Interviewer: The target is an HNH endonuclease from Microthrixaceae, with this sequence: MAMETLSEAMTRLERDGYTESVAAHDDGLLHCSGCDAVCDPHDLTIDEVVRFEGDSNPDDEAVLFALNCGEHKSLYAVAFGPDTPPNDVAAVRALTKRHRDG
The binder is a nanobody, with each chain numbered sequentially from its first residue, and it starts as: QVQLQESGGGLVQAGGSLRLSCAASGRTIFIKAMGWFRQAPGKEREFVAAISTIGGRTNYADSVKGRFTISRDNAKNTVYLQMNSLKPEDTAVYYCAASLVASLRGLYDYWGQGTQVTVSS

Co-folded model of the target and the binder:
Amino acid sequence: MAMETLSEAMTRLERDGYTESVAAHDDGLLHCSGCDAVCDPHDLTIDEVVRFEGDSNPDDEAVLFALNCGEHKSLYAVAFGPDTPPNDVAAVRALTKRHRDG
Amino acid sequence: QVQLQESGGGLVQAGGSLRLSCAASGRTIFIKAMGWFRQAPGKEREFVAAISTIGGRTNYADSVKGRFTISRDNAKNTVYLQMNSLKPEDTAVYYCAASLVASLRGLYDYWGQGTQVTVSS
């Protein structure tokens, strides 16, 4: 059976209004790629988390977050593995702590 | 969806140079990395180089390090591969690829149709 791919999940969520993209920067915040918005991973809503496992290796694992940052609905995609950028590691830790505390 | 269009391939003498371009269109705001792969006849597709959208981090295959340079024009959603000191073993179809995550050696979600590079001795 075919599983939902990362790009299929992004297309589905875009239809649900998650039309912005964010990336983790050195300041510990998530920056909008197509706008000037900046979101604090400690102060936002996670509407959905989708996990994607690699075919044969945890180094291919990815996670997609559907985020609501004020009135901005955005997507944040992260690959997990030994080469995960430090900015993404920090952002995911912040999201995980906030989700657990809420 | 994302569409990728390569250009700049062709025939060149050994020791020569070529510059490949790859323009991304469509839902480009979700692209976190772009890169190049190549495939010679009868061989597996191999990684050549990649660059991240944020921070400009680069990664190169050992076989091209020091000879090839990847760069990106953020305003145009275009990446370039400057190929210098070309060798006959660089002959291959070169594919542009784009990833929705920032991992340079990981998953690539979108692929171009490829452009032929032929290096004659």
The structures are computed, and whether a mutation helps or harms binding is likewise a computer prediction that no experiment has checked. The first mutation is in CDR3: tryptophan in place of Leu107. What does the leucine touch?

Designer: That can't be said, because the starting nanobody is not predicted to dock in any one reliable arrangement. The tryptophan mutant is predicted to bind better, and it becomes the current lead. Trp107 now rests against the target's Leu6, Phe52, Glu53 and Ala62. A likely reason is its large aromatic surface, which can cover more of the target than leucine can.

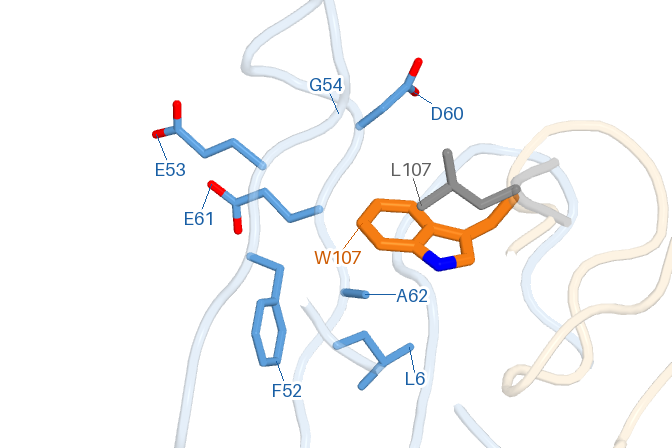
Tryptophan in place of Leu107, near the target's Leu6, Phe52 and Ala62; the old side chain is gray, the new one orange and the target's residues blue. Throughout, dashed lines are the polar contacts of just the one model drawn; a bond that most other predictions lack is treated as absent in the text.

Interviewer: What about tyrosine in place of Trp107, which keeps an aromatic ring at that position?

Designer: The tryptophan it replaces covers Leu6, Phe52, Glu53 and Ala62 of the target. The tyrosine mutant is predicted to bind worse, so Trp107 stays. No dependable arrangement of the complex emerges, so there are no new contacts to read. Tyrosine's smaller, more polar side chain probably covers this patch less well.

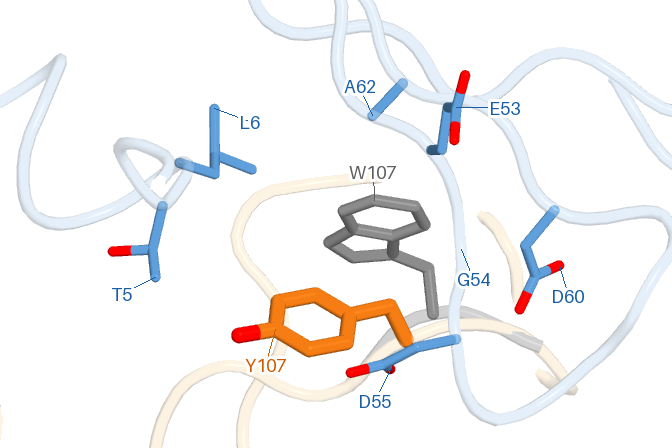
Tyrosine in place of Trp107, with the target's Leu6, Glu53 and Ala62 among the residues drawn.

Interviewer: Next is CDR1, with phenylalanine in place of Ile29. What is the isoleucine doing?

Designer: Its backbone hydrogen-bonds to the target's Ser21, on a strand, and its side chain lies against the same residue. The phenylalanine mutant is predicted to destabilize the complex, and the current lead keeps Ile29. The docked position becomes unreliable, so the new contacts are unknown. Perhaps the larger ring is hard to fit beside Ser21.

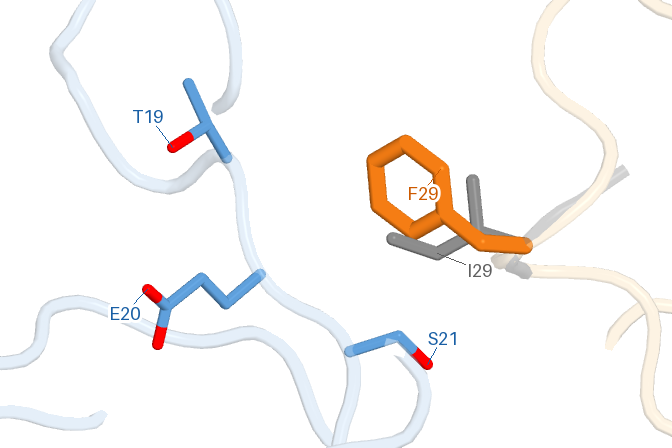
Phenylalanine in place of Ile29, beside the target's Thr19, Glu20 and Ser21.

Interviewer: Back in CDR3, consider leucine in place of Arg105. Does the arginine make a contact through its charge?

Designer: Not in the model. Its one listed contact is a hydrogen bond from its backbone to the target's Asp83, in a loop. The leucine mutant is predicted to bind worse and is not carried forward, and its placement on the target is uncertain. Leucine has a backbone too, so the lost contact alone doesn't explain the result. Losing a positive charge near an acidic residue may contribute.

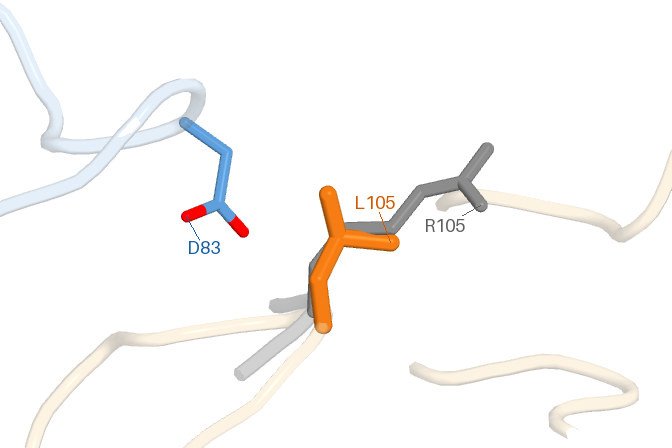
Leucine in place of Arg105, near the target's Asp83.

Interviewer: Now two mutations together: tryptophan in place of Arg27 in CDR1, and phenylalanine in place of Asp109 in CDR3.

Designer: Arg27 forms a salt bridge with the target's Glu14, on a helix, while Asp109 only grazes Leu6. The double mutant is predicted to destabilize the complex strongly, so both original residues stay. Neither new side chain can be placed with confidence. Tryptophan has no charge with which to replace the salt bridge, which may matter, but the pair can't show how much each mutation contributes.

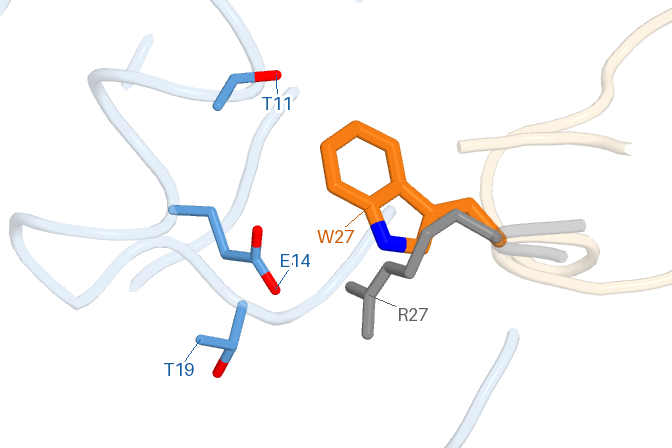
Tryptophan in place of Arg27, near the target's Thr11, Glu14 and Thr19.

Interviewer: What if Asp109 alone is changed, with isoleucine in its place?

Designer: The aspartate has only that slight contact with Leu6 to lose. Even so, the isoleucine mutant is predicted to bind worse, and Asp109 remains in the current lead. The model again gives no trustworthy arrangement. So small a contact doesn't explain the loss, and the cause stays open.

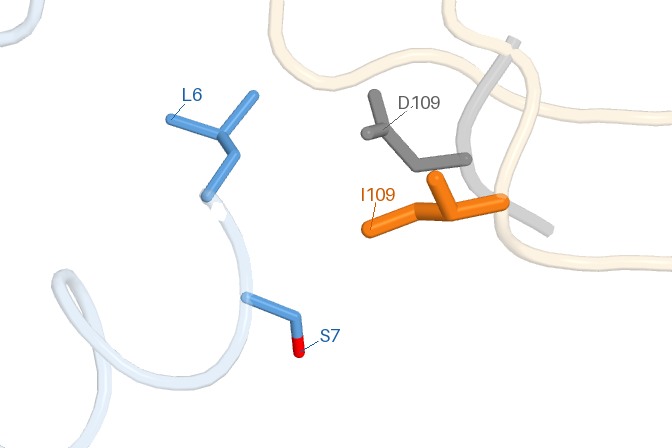
Isoleucine in place of Asp109, near the target's Leu6 and Ser7.

Interviewer: In CDR2, isoleucine can take the place of Arg57. What would that remove?

Designer: Very little: Arg57 only brushes the target's Pro85. The mutant is predicted to bind about as well as the current lead, which is kept unchanged. Ile57 has no lasting contact with the target. Elsewhere, Arg27 gains a hydrogen bond and packing with Thr11, Trp107 reaches Glu61, and Ile29 no longer packs against Ser21. The small effect fits a residue with little contact to lose.

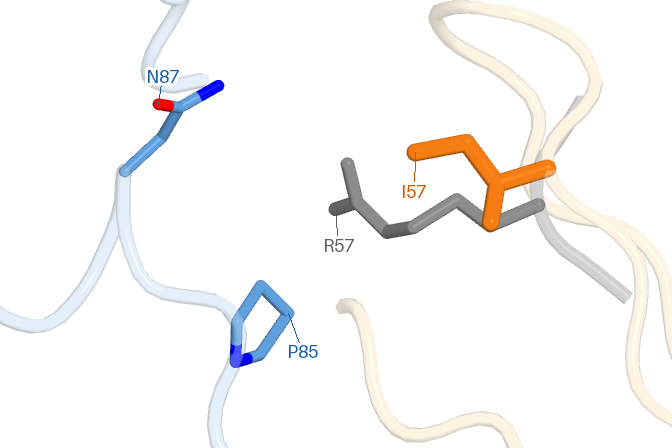
Isoleucine in place of Arg57, near the target's Pro85 and Asn87.

Interviewer: Valine in place of Ile54, also in CDR2, is a subtle mutation. What does the isoleucine touch?

Designer: It packs against the target's His25, on a strand. The valine mutant is predicted to bind better and becomes the current lead. Val54 still packs against His25, so the contacts don't explain the gain. Valine is slightly smaller and just as greasy, which may simply suit the space.

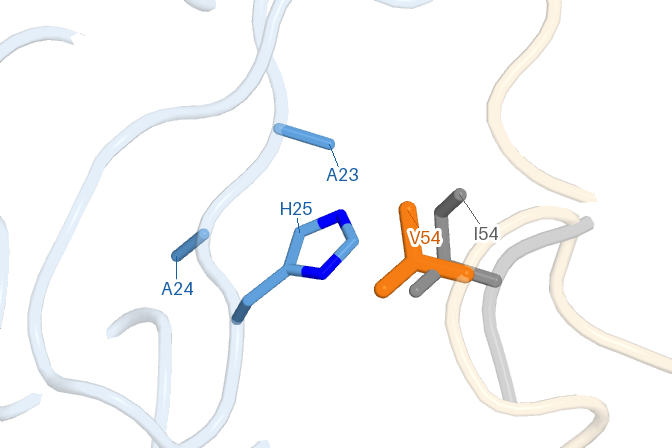
Valine in place of Ile54, near the target's Ala23, Ala24 and His25.

Interviewer: Another pair, both in CDR3: tyrosine in place of Ser103 and arginine in place of Gly106.

Designer: Ser103 hydrogen-bonds to the target's Asp83, and Gly106 lightly touches Asp60 and Asp83. The double mutant is predicted to stabilize the complex, so both mutations are carried forward. Tyr103 packs on Ala79, Gly81, Asp83 and Thr84, and its side chain hydrogen-bonds to the backbone of Asp83. Arg106 packs on Asp60 and forms a salt bridge with it. Trp107 shifts from Leu6 towards Ala79. Added aromatic surface and opposite charges both plausibly help, but their shares can't be separated.

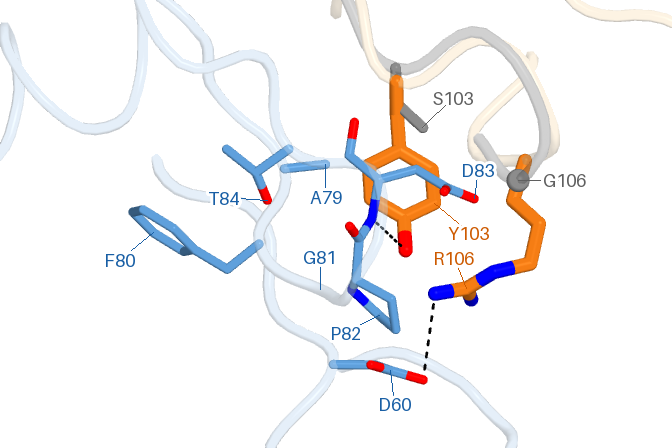
Tyrosine in place of Ser103 and arginine in place of Gly106, near the target's Asp60, Ala79 and Asp83.

Interviewer: The next mutant combines methionine in place of Ile29 with histidine in place of Tyr103. What is at stake?

Designer: Ile29 has its backbone hydrogen bond and packing at Ser21, and Tyr103 has the contacts just described. The double mutant is predicted to bind far worse, and neither mutation is kept. Met29 retains the backbone hydrogen bond, while His103 packs only on Ala79. The lost contacts at position 103 may account for much of the drop, though the pair leaves this unproven.

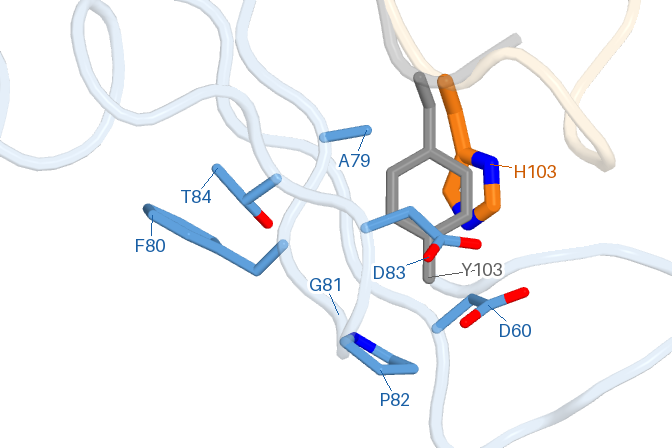
Histidine in place of Tyr103, near the target's Ala79, Gly81, Asp83 and Thr84.

Interviewer: What about aspartate in place of Gly55, in CDR2?

Designer: Gly55 has no lasting contact with the target. The aspartate mutant is predicted to bind better, and it becomes the current lead. Asp55 doesn't touch the target either, though the neighboring Val54 now packs on Ala23 instead of His25. The contacts don't account for the gain.

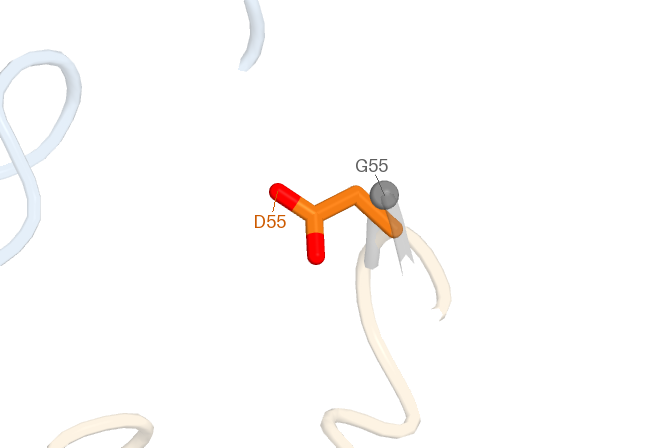
Aspartate in place of Gly55; no target residue is close enough to be drawn.

Interviewer: With the lead changed, tyrosine in place of Trp107 comes up again. What does the tryptophan touch now?

Designer: It packs on the target's Asp60, Glu61, Ala62 and Ala79. The tyrosine mutant is predicted to destabilize the complex, so the tryptophan stays. Tyr107 packs only on Ala79, though its side chain gains a hydrogen bond to the backbone of Phe80. In CDR1, Phe30 loses its packing on Glu14. The new hydrogen bond apparently doesn't make up for the smaller contact surface.

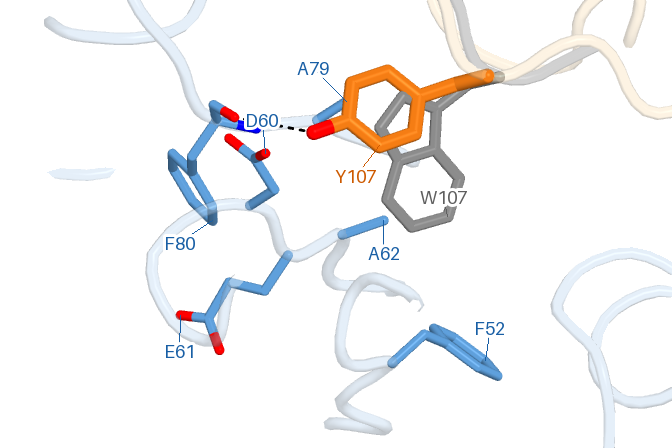
Tyrosine in place of Trp107 in the later lead, near the target's Asp60, Ala62, Ala79 and Phe80.

Interviewer: And asparagine in place of Ile29, a polar side chain for a greasy one?

Designer: In this lead, Ile29's listed contact is its backbone hydrogen bond to Ser21. The asparagine mutant is predicted to bind about equally well, and the current lead stands. Asn29 keeps that hydrogen bond, although Phe30 no longer packs on Glu14. Because the bond comes from the backbone, it can plausibly survive the change of side chain.

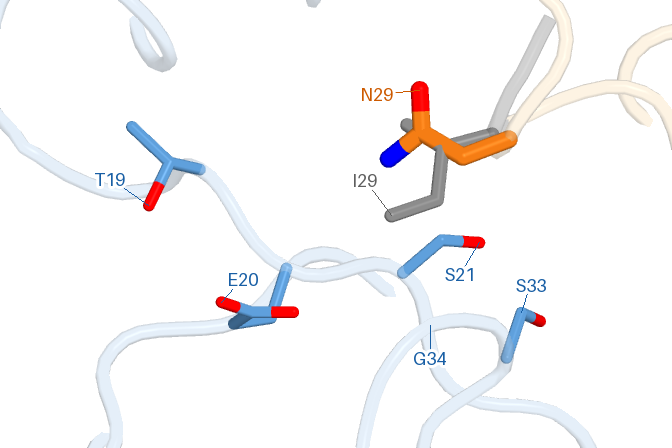
Asparagine in place of Ile29, near the target's Glu20, Ser21 and Ser33.

Interviewer: Leucine in place of Trp107 would restore the starting residue in the improved background.

Designer: It would give up the tryptophan's packing on Asp60, Glu61, Ala62 and Ala79. This mutant is predicted to bind worse, and Trp107 is retained. Leu107 makes only slight contact with Ala79, while Tyr110 gains a hydrogen bond to Ser7. Leucine is probably too small to cover the same patch.

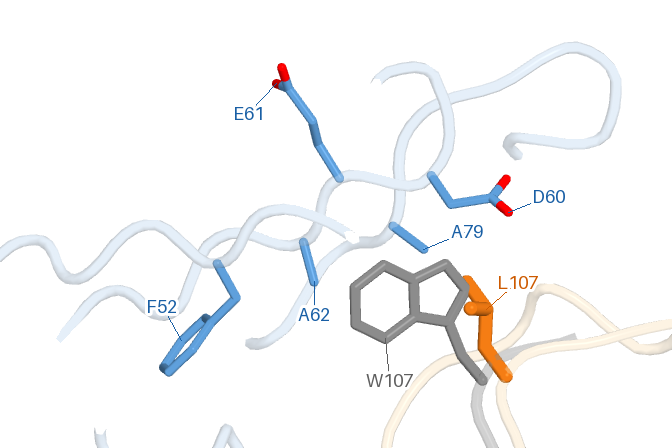
Leucine in place of Trp107, near the target's Asp60, Glu61, Ala62 and Ala79.

Interviewer: Now a pair that differs from the lead by two hydroxyl groups: tyrosine in place of Phe30, and phenylalanine in place of Tyr103.

Designer: Phe30 packs on the target's Met10, Glu14, Thr19, Glu20, Ser21 and Leu75. Tyr103 packs on Ala79, Gly81, Asp83 and Thr84 and hydrogen-bonds to Asp83's backbone. The double mutant is predicted to destabilize the complex strongly and is dropped. Tyr30 gains hydrogen bonds to Glu14 and to the backbone of Tyr18, but loses packing on Thr19 and Glu20. Phe103 still packs on the target, yet lacks the hydroxyl and its hydrogen bond. That loss may contribute, but the two mutations aren't separated.

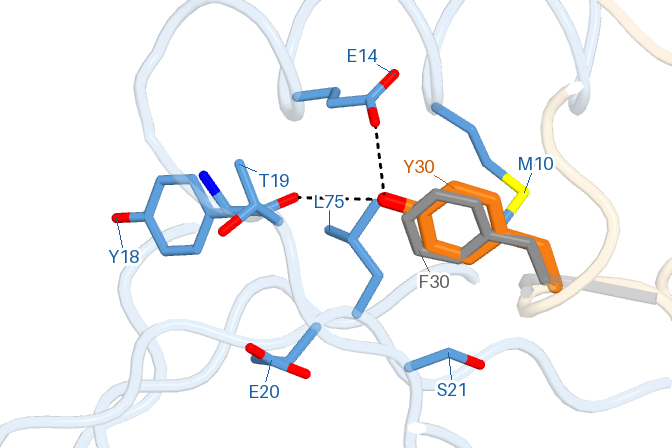
Tyrosine in place of Phe30, near the target's Met10, Glu14, Tyr18 and Leu75.

Interviewer: Does a larger ring suit that CDR3 position? Take tryptophan in place of Tyr103, on its own.

Designer: The same tyrosine contacts are at stake. The tryptophan mutant is predicted to bind far worse, so Tyr103 stays. Trp103 packs on Asp60, Ala79, Phe80, Gly81 and Asp83, but the hydrogen bond to Asp83's backbone is gone, and Trp107 loses Ala79. New hydrogen bonds from Lys32 to Ala77's backbone and from Tyr110 to Ser7 don't rescue it. Size alone evidently isn't enough, and the missing hydrogen bond is a plausible reason.

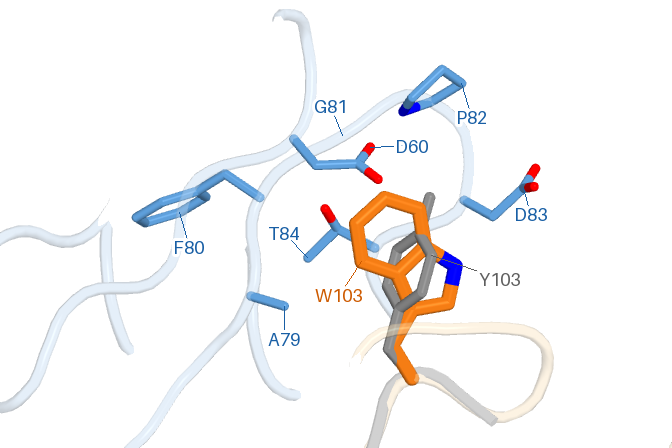
Tryptophan in place of Tyr103, near the target's Asp60, Ala79, Phe80 and Asp83.

Interviewer: And glycine in place of Tyr103, which removes the side chain altogether?

Designer: That gives up all of the tyrosine's packing and its side-chain hydrogen bond. The glycine mutant is predicted to bind far worse, and the current lead is unchanged. Gly103 just reaches Asp83. Ile29 gains packing on Glu20 and Ser21, while Phe30 loses Glu14. With no side chain, glycine can't replace what tyrosine provides.

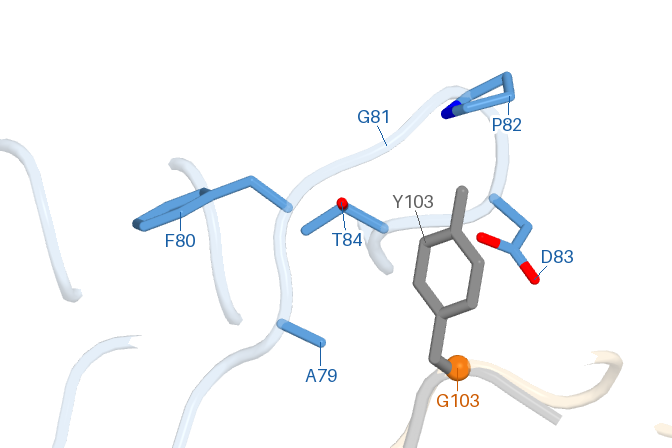
Glycine in place of Tyr103, near the target's Ala79, Gly81, Asp83 and Thr84.

Interviewer: Which design is the overall best, then?

Designer: It is the lead established by aspartate at position 55, which also carries Val54, Tyr103, Arg106 and Trp107. It is predicted to bind far better than the starting nanobody, and its docked arrangement is now modelled with confidence. Its sequence is: QVQLQESGGGLVQAGGSLRLSCAASGRTIFIKAMGWFRQAPGKEREFVAAISTVDGRTNYADSVKGRFTISRDNAKNTVYLQMNSLKPEDTAVYYCAASLVAYLRRWYDYWGQGTQVTVSS

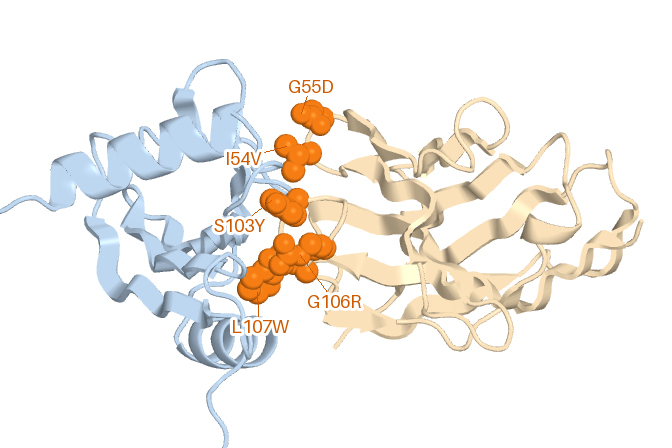
The whole final complex, with the target pale blue, the nanobody pale orange and the side chains that differ from the start shown as orange spheres.

Interviewer: What does this target want from a binder?

Designer: The predictions favor a broad aromatic side chain at position 107, against Asp60, Glu61, Ala62 and Ala79. Tryptophan is preferred to both leucine and tyrosine there, in two different backgrounds. Position 103 favors tyrosine, which combines packing around Ala79 and Asp83 with a hydrogen bond. Tryptophan and glycine each fare far worse, while histidine and phenylalanine are tested only in pairs.

Charge matters too, with less certainty. Arg106 pairs with Asp60 and Arg27 with Glu14, but neither arginine is tested alone. Keeping Arg105 and Asp109 is favored, though their contacts don't fully explain why.

In CDR1, Phe30 offers greasy packing across Met10 and Leu75; tyrosine there is tried only alongside another mutation. Position 29 works mainly through its backbone, so asparagine is tolerated, but phenylalanine is best avoided. In CDR2, valine is favored at 54 and aspartate at 55, for reasons the contacts leave open, while position 57 tolerates isoleucine.

The broader lesson is to cover the Ala62 and Ala79 surface with aromatic side chains, meet the acidic residues with positive charge, and avoid trading away a hydrogen bond merely for a bigger ring.